# Reading a Minibinder Interface on a GreA/GreB Protein

The target is a GreA/GreB transcription elongation factor (C-terminal family) from *Owenweeksia hongkongensis*, and the binder has 94 residues.

Target sequence: MNKKELFENLNSILENKISILKEAFAEKREDLLSESKSTAGDKHETGRAMIQLEQEKLSSQLVQLQKQRDMLIRINPKKQCNTVQMGALVETDKGAYFISTGLGQIKHEGSLIFAIAPTSPVAQAMLGKSVNDTFEFNSTKQTIHSIA

Starting binder: QFLYYSANFSPEEAKKFAEELAAKGKPSEIAKLAIDYLGYYDGDQYEELRKELEELLANGASDEEIIEKLLEVADFLTMSKDEFLDMIDYMQSQ

Modelled complex:
Amino acid sequence: MNKKELFENLNSILENKISILKEAFAEKREDLLSESKSTAGDKHETGRAMIQLEQEKLSSQLVQLQKQRDMLIRINPKKQCNTVQMGALVETDKGAYFISTGLGQIKHEGSLIFAIAPTSPVAQAMLGKSVNDTFEFNSTKQTIHSIA
Amino acid sequence: QFLYYSANFSPEEAKKFAEELAAKGKPSEIAKLAIDYLGYYDGDQYEELRKELEELLANGASDEEIIEKLLEVADFLTMSKDEFLDMIDYMQSQ
């Protein structure tokens, strides 16, 4: 498994998700402008309120994805890691984990990999551990087979 | 009712998704898998979603209430219907 190619794939996935939300946000902004111009008195205040609420929720999602991208770009994907830490690619008997940013389950070249932030519950269970160490998450014990 | 919509779902897609979730299995069991899956994420909103699912289960919430919360989770994760259902299948196989 190539950590640099995985890192580049994660960047691409994040940028695509951000792009989708930016377009949705821009669409809601246009909806809000159109609603304001149609001005029909109090009947349309409820419509404007709903559009504004949707826009605020989209903005919150976008901010979260931008934070995740900022975490990801700080990683040097060429750095070899010997313990579970930020930037480590960890393989266990149950799966593969890239300690980076929280994107969850990722398909990469036919394999499933979990992109997880170091502060996530699953990462907290394994941080600082080495090859052959065990950890438990979701009542399942796992053994670390490799760290890169 | 799906007040929290984003780029992922039209109202018709949300209804179809809810129907497919209900057909997939017991919503309470699916929620347990989603709670486990949210442990791969970090952030106050992910923690809040996990807590909300746990509270629904503890309070014996209806299948409909649980399904509505699951759609909110999928939407916040920016997952398509198929991606969310595939994730549930993976979590079941663990």

The target site spans helices carrying K17, E54, K57 and Q61, strands carrying Q105, F114, I116 and F137, and nearby loops. The structures here are computed, so every effect on binding is a prediction, not a measurement.

Mutations are always in the binder. Each variant is compared with the parent sequence, the best design up to that point.

## 1. D36→N/G39→Y

Both positions lie in binder helix 2. D36 rests against target N138, and G39 makes a backbone-to-backbone hydrogen bond with target V122.

The variant ranks about level with the parent sequence, which is kept. Y39 meets target P121 and F137, but the backbone bond disappears and N36 only grazes N138. Gains and losses may cancel.

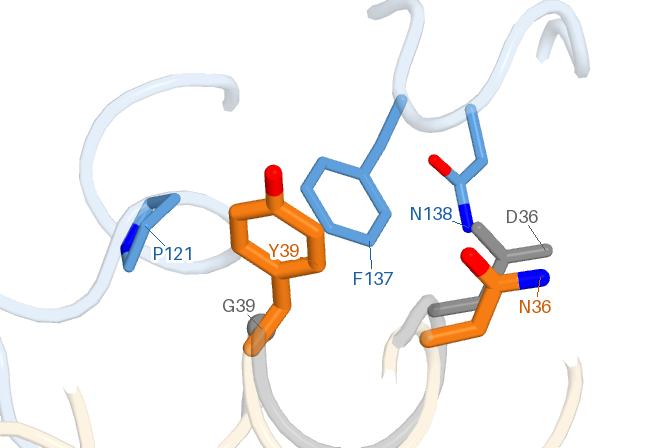
G39→Y and D36→N near target P121, F137 and N138, with old side chains gray, new ones orange and target residues blue. Throughout, dashed lines are the polar contacts of just the one model drawn; the text goes by what most predictions agree on, which may be fewer bonds.

## 2. S6→N

Binder S6, in a loop, has no stable contact with the target.

Predicted affinity is essentially unchanged, and serine stays. N6 just brushes target K57, probably too lightly to matter.

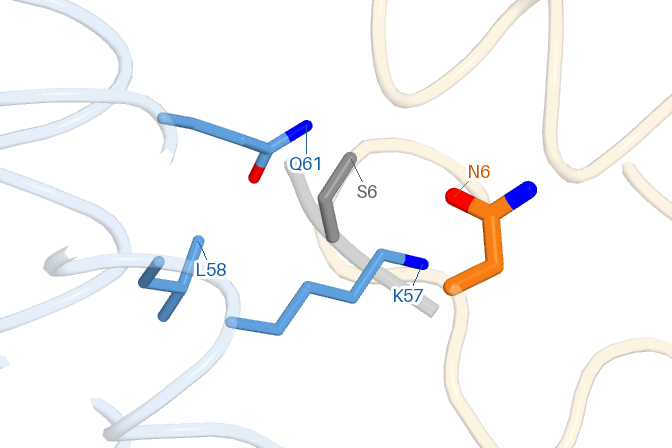
S6→N with target K57, L58 and Q61.

## 3. Y40→F

Y40, in binder helix 2, lies against target Y97, F114, I116, V122 and F137.

The ranking hardly moves, so the parent sequence stands. F40 keeps all those partners except Y97. The hydroxyl seems dispensable, as expected if the ring does the work in this hydrophobic patch.

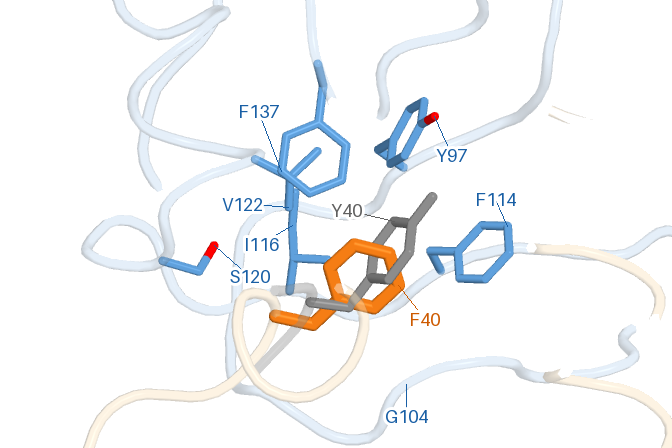
Y40→F among target Y97, G104, F114, I116, S120, V122 and F137.

## 4. G39→R

With no side chain, binder G39 offers only its backbone hydrogen bond to target V122.

The variant ranks far better and becomes the parent sequence. R39 preserves that bond, lies across target P121 and F137, and hydrogen-bonds to target N138. Arginine plausibly suits this spot because its long stem covers nonpolar surface while its charged tip reaches a polar partner.

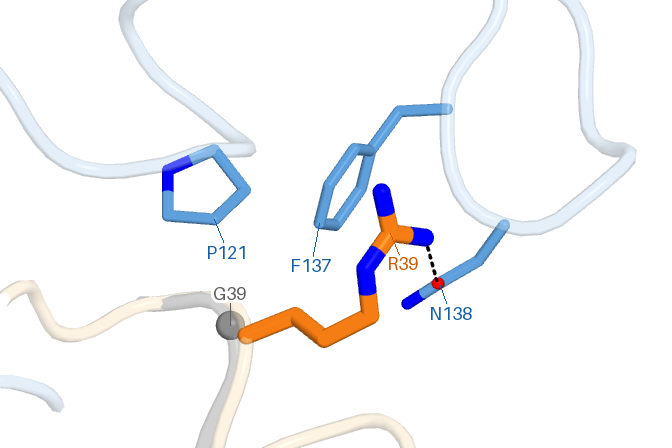
G39→R beside target P121, F137 and N138.

## 5. S6→V/Y40→L/Y41→L/Q94→W

Binder Y40 sits in the hydrophobic patch, and loop residue Y41 covers target G102, L103 and G104. S6 has no lasting partner, and the binder's terminal Q94 skims target K94.

Predicted affinity falls sharply, and the mutations are dropped. L40 loses target I116, L41 makes only glancing contacts, and binder R39 loses its hold on P121 and V122. W94 reaches target F114, while V6 grazes K57. Losing the broad rings is a likely cause, though no mutation is isolated.

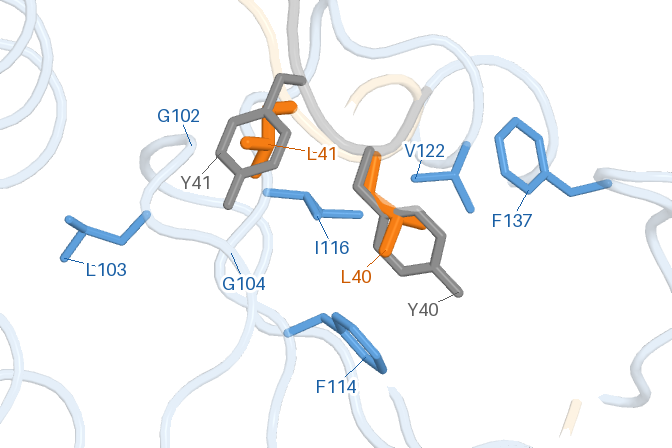
Y40→L and Y41→L with target G102, L103, G104, F114, I116, V122 and F137.

## 6. Y5→F/R39→Y/Y40→L/Q45→D

Binder R39 and Y40 together span target F114, I116, P121, V122, F137 and N138. Loop residue Y5 brushes target E54, and Q45 in helix 3 hydrogen-bonds to target S60.

This combination ranks much lower and is set aside. Y39 retains only P121, and L40 loses F137. F5 remains marginal and D45 keeps the S60 bond, so the damage probably centers on positions 39 and 40.

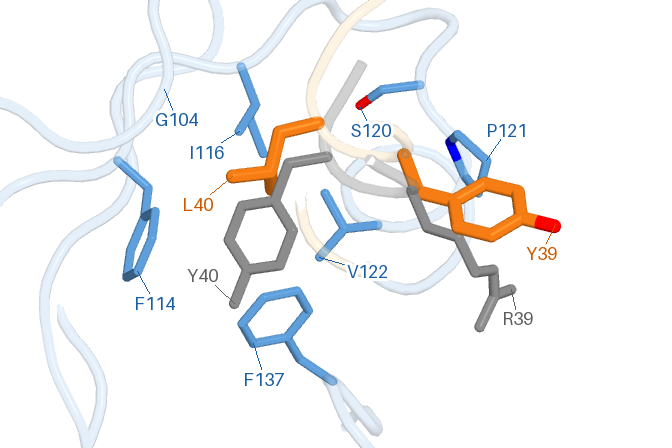
Y40→L and R39→Y with target G104, F114, I116, S120, P121, V122 and F137.

## 7. Y4→W/D36→E/Y40→W/Y41→E

In the binder, Y4 grazes target E54, D36 touches N138 and bonds to it through the backbone, Y40 fills the hydrophobic patch, and Y41 covers the G102–G104 loop.

The variant is predicted to bind far more weakly and is discarded. The pose shifts: W40 leaves target F114 for S120 and P121, E41 keeps only G102, and E36 loses N138. Tryptophan may be too bulky and glutamate a poor cover for the loop, but their effects cannot be separated.

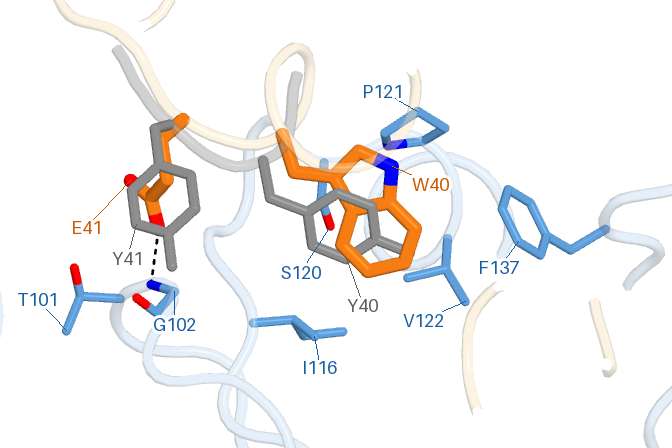
Y40→W and Y41→E, with the old binder overlaid on the new pose, near target T101, G102, I116, S120, P121, V122 and F137.

## 8. Y5→T/D75→E

Binder Y5 makes only slight contact with target E54. D75, in helix 4, has a backbone hydrogen bond to target Q61.

The pair ranks better and is carried forward. T5 has no stable partner, while E75 forms a salt bridge with target K57. Glutamate's extra methylene plausibly brings the charge within reach, although neither mutation is tested alone.

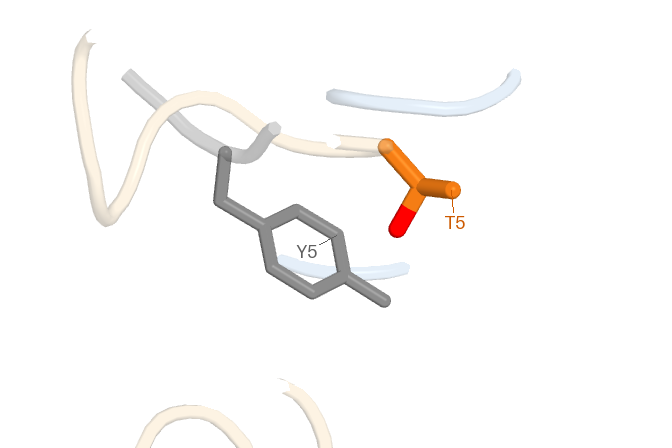
Y5→T, with the old binder overlaid on the new pose and no target residue near enough to draw.

## 9. A7→H/D36→Y/Y37→F/R39→H

Binder A7 is a loop residue without a steady partner. In helix 2, D36 meets target N138, Y37 touches F114 and hydrogen-bonds to the Q105 backbone, and R39 spans P121, V122, F137 and N138.

Predicted affinity falls, and the parent sequence is retained. H7 reaches target L58 and Y36 adds F137, but H39 loses both hydrogen bonds, and F37, lacking a hydroxyl, loses the bond to Q105. The added packing apparently cannot replace these polar contacts.

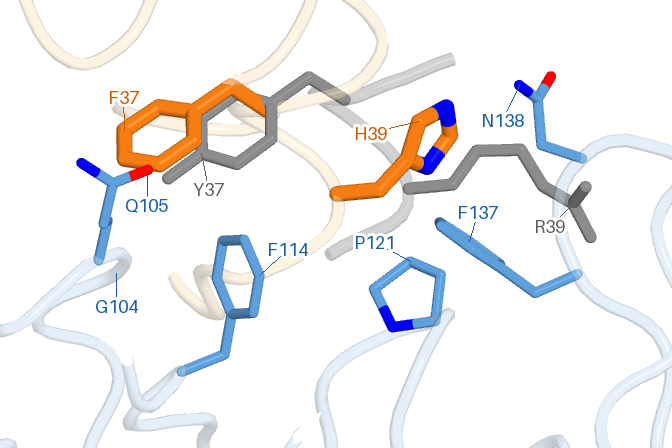
R39→H and Y37→F with target G104, Q105, F114, P121, F137 and N138.

## 10. R39→I

Binder R39 combines packing on target P121 and F137 with hydrogen bonds to V122 and N138.

Isoleucine ranks far worse and is not adopted. It keeps the packing, but both bonds vanish, the pose shifts, and binder D36 loses N138. Hydrophobic contact alone appears insufficient here.

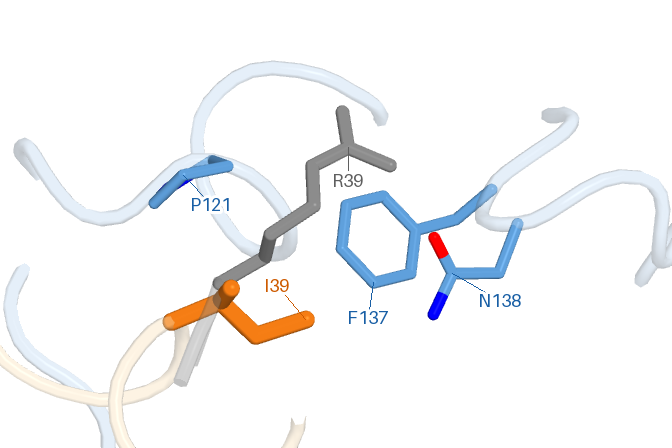
R39→I beside target P121, F137 and N138.

## 11. R39→Q

The starting point is again binder R39, with its stem on target P121 and F137 and its hydrogen bond to N138.

Predicted affinity drops steeply, so arginine remains. Q39 reproduces all of arginine's contacts, which therefore do not explain the result. Elsewhere, binder D36, E83 and D86 lose polar links to target N138, Q105 and K107, respectively. Arginine's length or charge may help seat the wider interface.

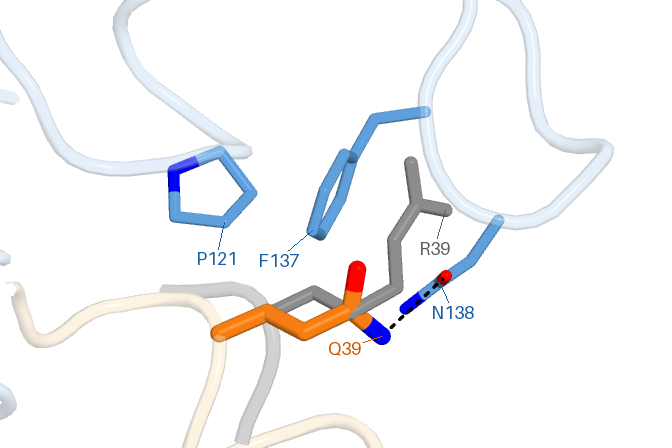
R39→Q beside target P121, F137 and N138.

## 12. Y37→R/Y40→R

Both binder tyrosines touch target F114. Y37 also bonds to the Q105 backbone, and Y40 contacts I116, V122 and F137.

The variant ranks far lower and is abandoned. Its placement on the target is too uncertain for contacts to be read. Pressing two positive charges against a largely nonpolar surface is probably costly.

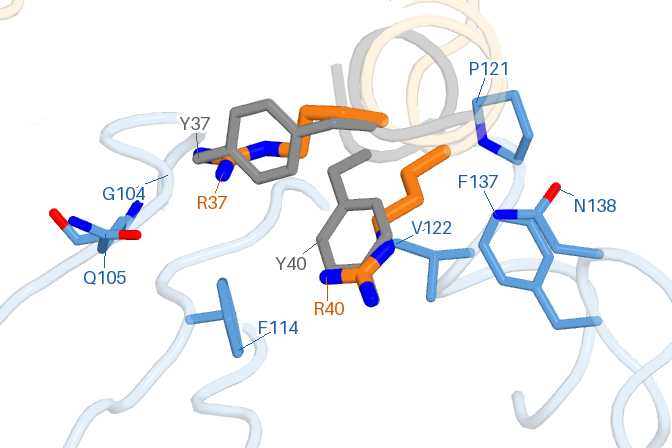
Y40→R and Y37→R, overlaid on the earlier design's pose, near target G104, Q105, F114, P121, V122, F137 and N138.

## 13. R39→E

This mutation reverses the charge of binder R39, which contacts target P121, V122, F137 and N138.

Binding is predicted to be much weaker, and the parent sequence stands. E39 keeps the packing and the V122 backbone bond but loses the bond to N138. Together with isoleucine and glutamine, this suggests a need for a long, positive side chain, although R39 shows no salt bridge.

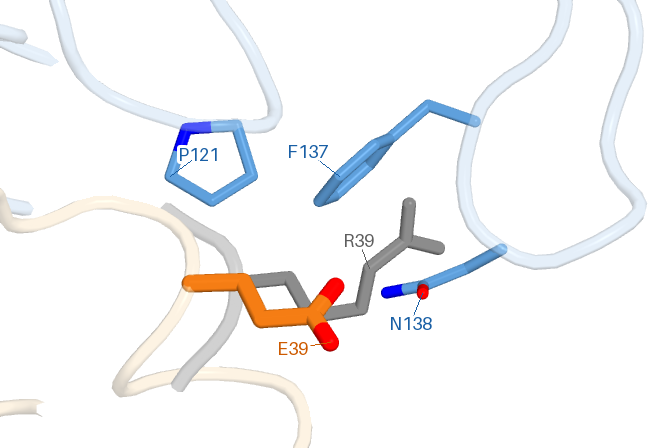
R39→E beside target P121, F137 and N138.

## 14. T5→R/F76→W/K81→P/M91→F

Binder T5, F76 in helix 4 and K81 in helix 5 have no stable target contacts. M91, also in helix 5, grazes target N138.

The variant is predicted to bind more tightly and becomes the parent sequence. R5 lies against target M50 and E54, forming a salt bridge with the latter. W76 covers target K57, S60 and Q61, and F91 joins the rings around F114. P81 still has no partner. The enlarged interface probably explains the gain, but the credit is shared.

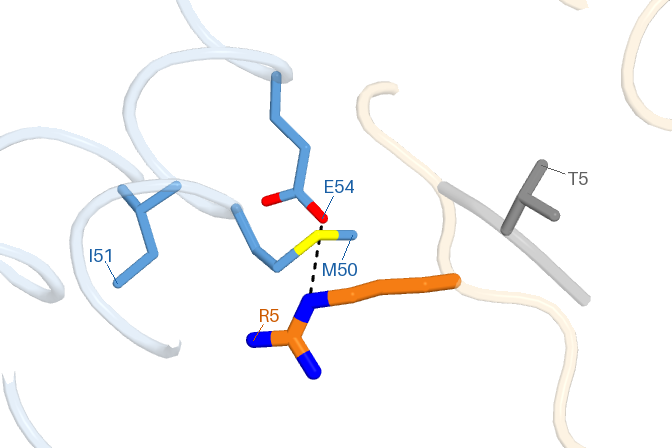
T5→R with target M50, I51 and E54.

## 15. M87→A

M87, in binder helix 5, rests on target Q105.

Alanine ranks worse, so methionine is kept. A87 scarcely reaches Q105, and binder E75 no longer packs against target K57. A methyl group is probably too short to fill this space.

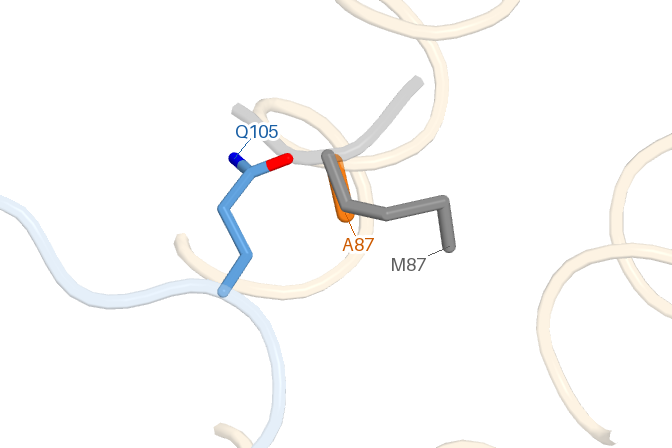
M87→A next to target Q105.

## 16. Y37→L

Binder Y37 lies against target Q105 and F114 and hydrogen-bonds to the Q105 backbone.

Predicted affinity falls, and tyrosine stays. L37 holds no stable contact with the target. With the earlier phenylalanine variant, this suggests that the position uses both the ring and its hydroxyl.

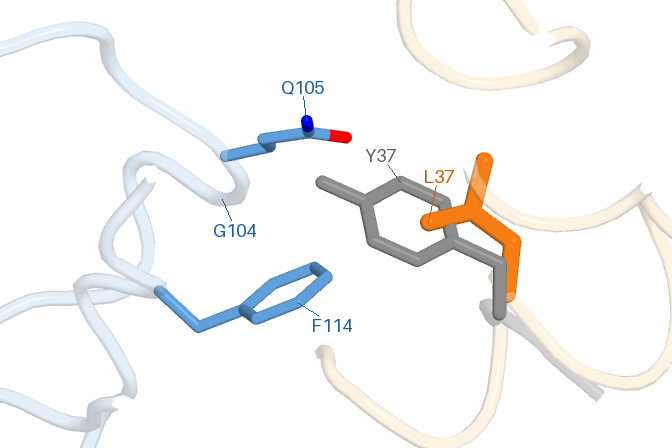
Y37→L with target G104, Q105 and F114.

## What the predictions favor

The best design is variant 14, which ranks far above the start and has a confidently predicted interface. Relative to the start, it carries Y5→R/G39→R/D75→E/F76→W/K81→P/M91→F.

Final binder: QFLYRSANFSPEEAKKFAEELAAKGKPSEIAKLAIDYLRYYDGDQYEELRKELEELLANGASDEEIIEKLLEVAEWLTMSPDEFLDMIDYFQSQ

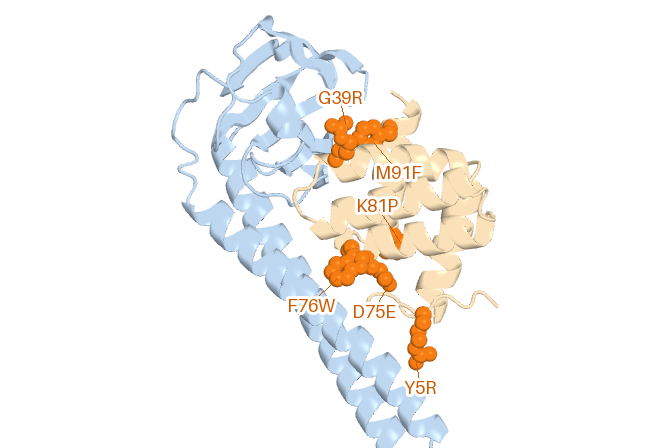
The final complex, with the target pale blue, the binder pale orange and side chains that differ from the start as orange spheres.

The predictions favor a core built on binder helix 2. Position 39 wants arginine, lying across target P121 and F137 and bonding to N138. Position 40 suits tyrosine or phenylalanine against target F114, I116, V122 and F137. Position 37 favors tyrosine, which bonds to the target Q105 backbone. Beside them, binder Y41 covers target L103 and G104, and M87 supplies the reach to pack on Q105.

Around this core, the better-ranked designs pair charges, binder E75 with target K57 and binder R5 with target E54, and add aromatic surface at binder 76 and 91. These mutations come in groups, so their individual value is uncertain.

The predictions argue against isoleucine, glutamine or glutamate at binder 39, leucine at 37 and alanine at 87. On the less direct evidence of combined mutations, they also disfavor leucine, tryptophan or arginine at 40, arginine at 37, and leucine or glutamate at 41.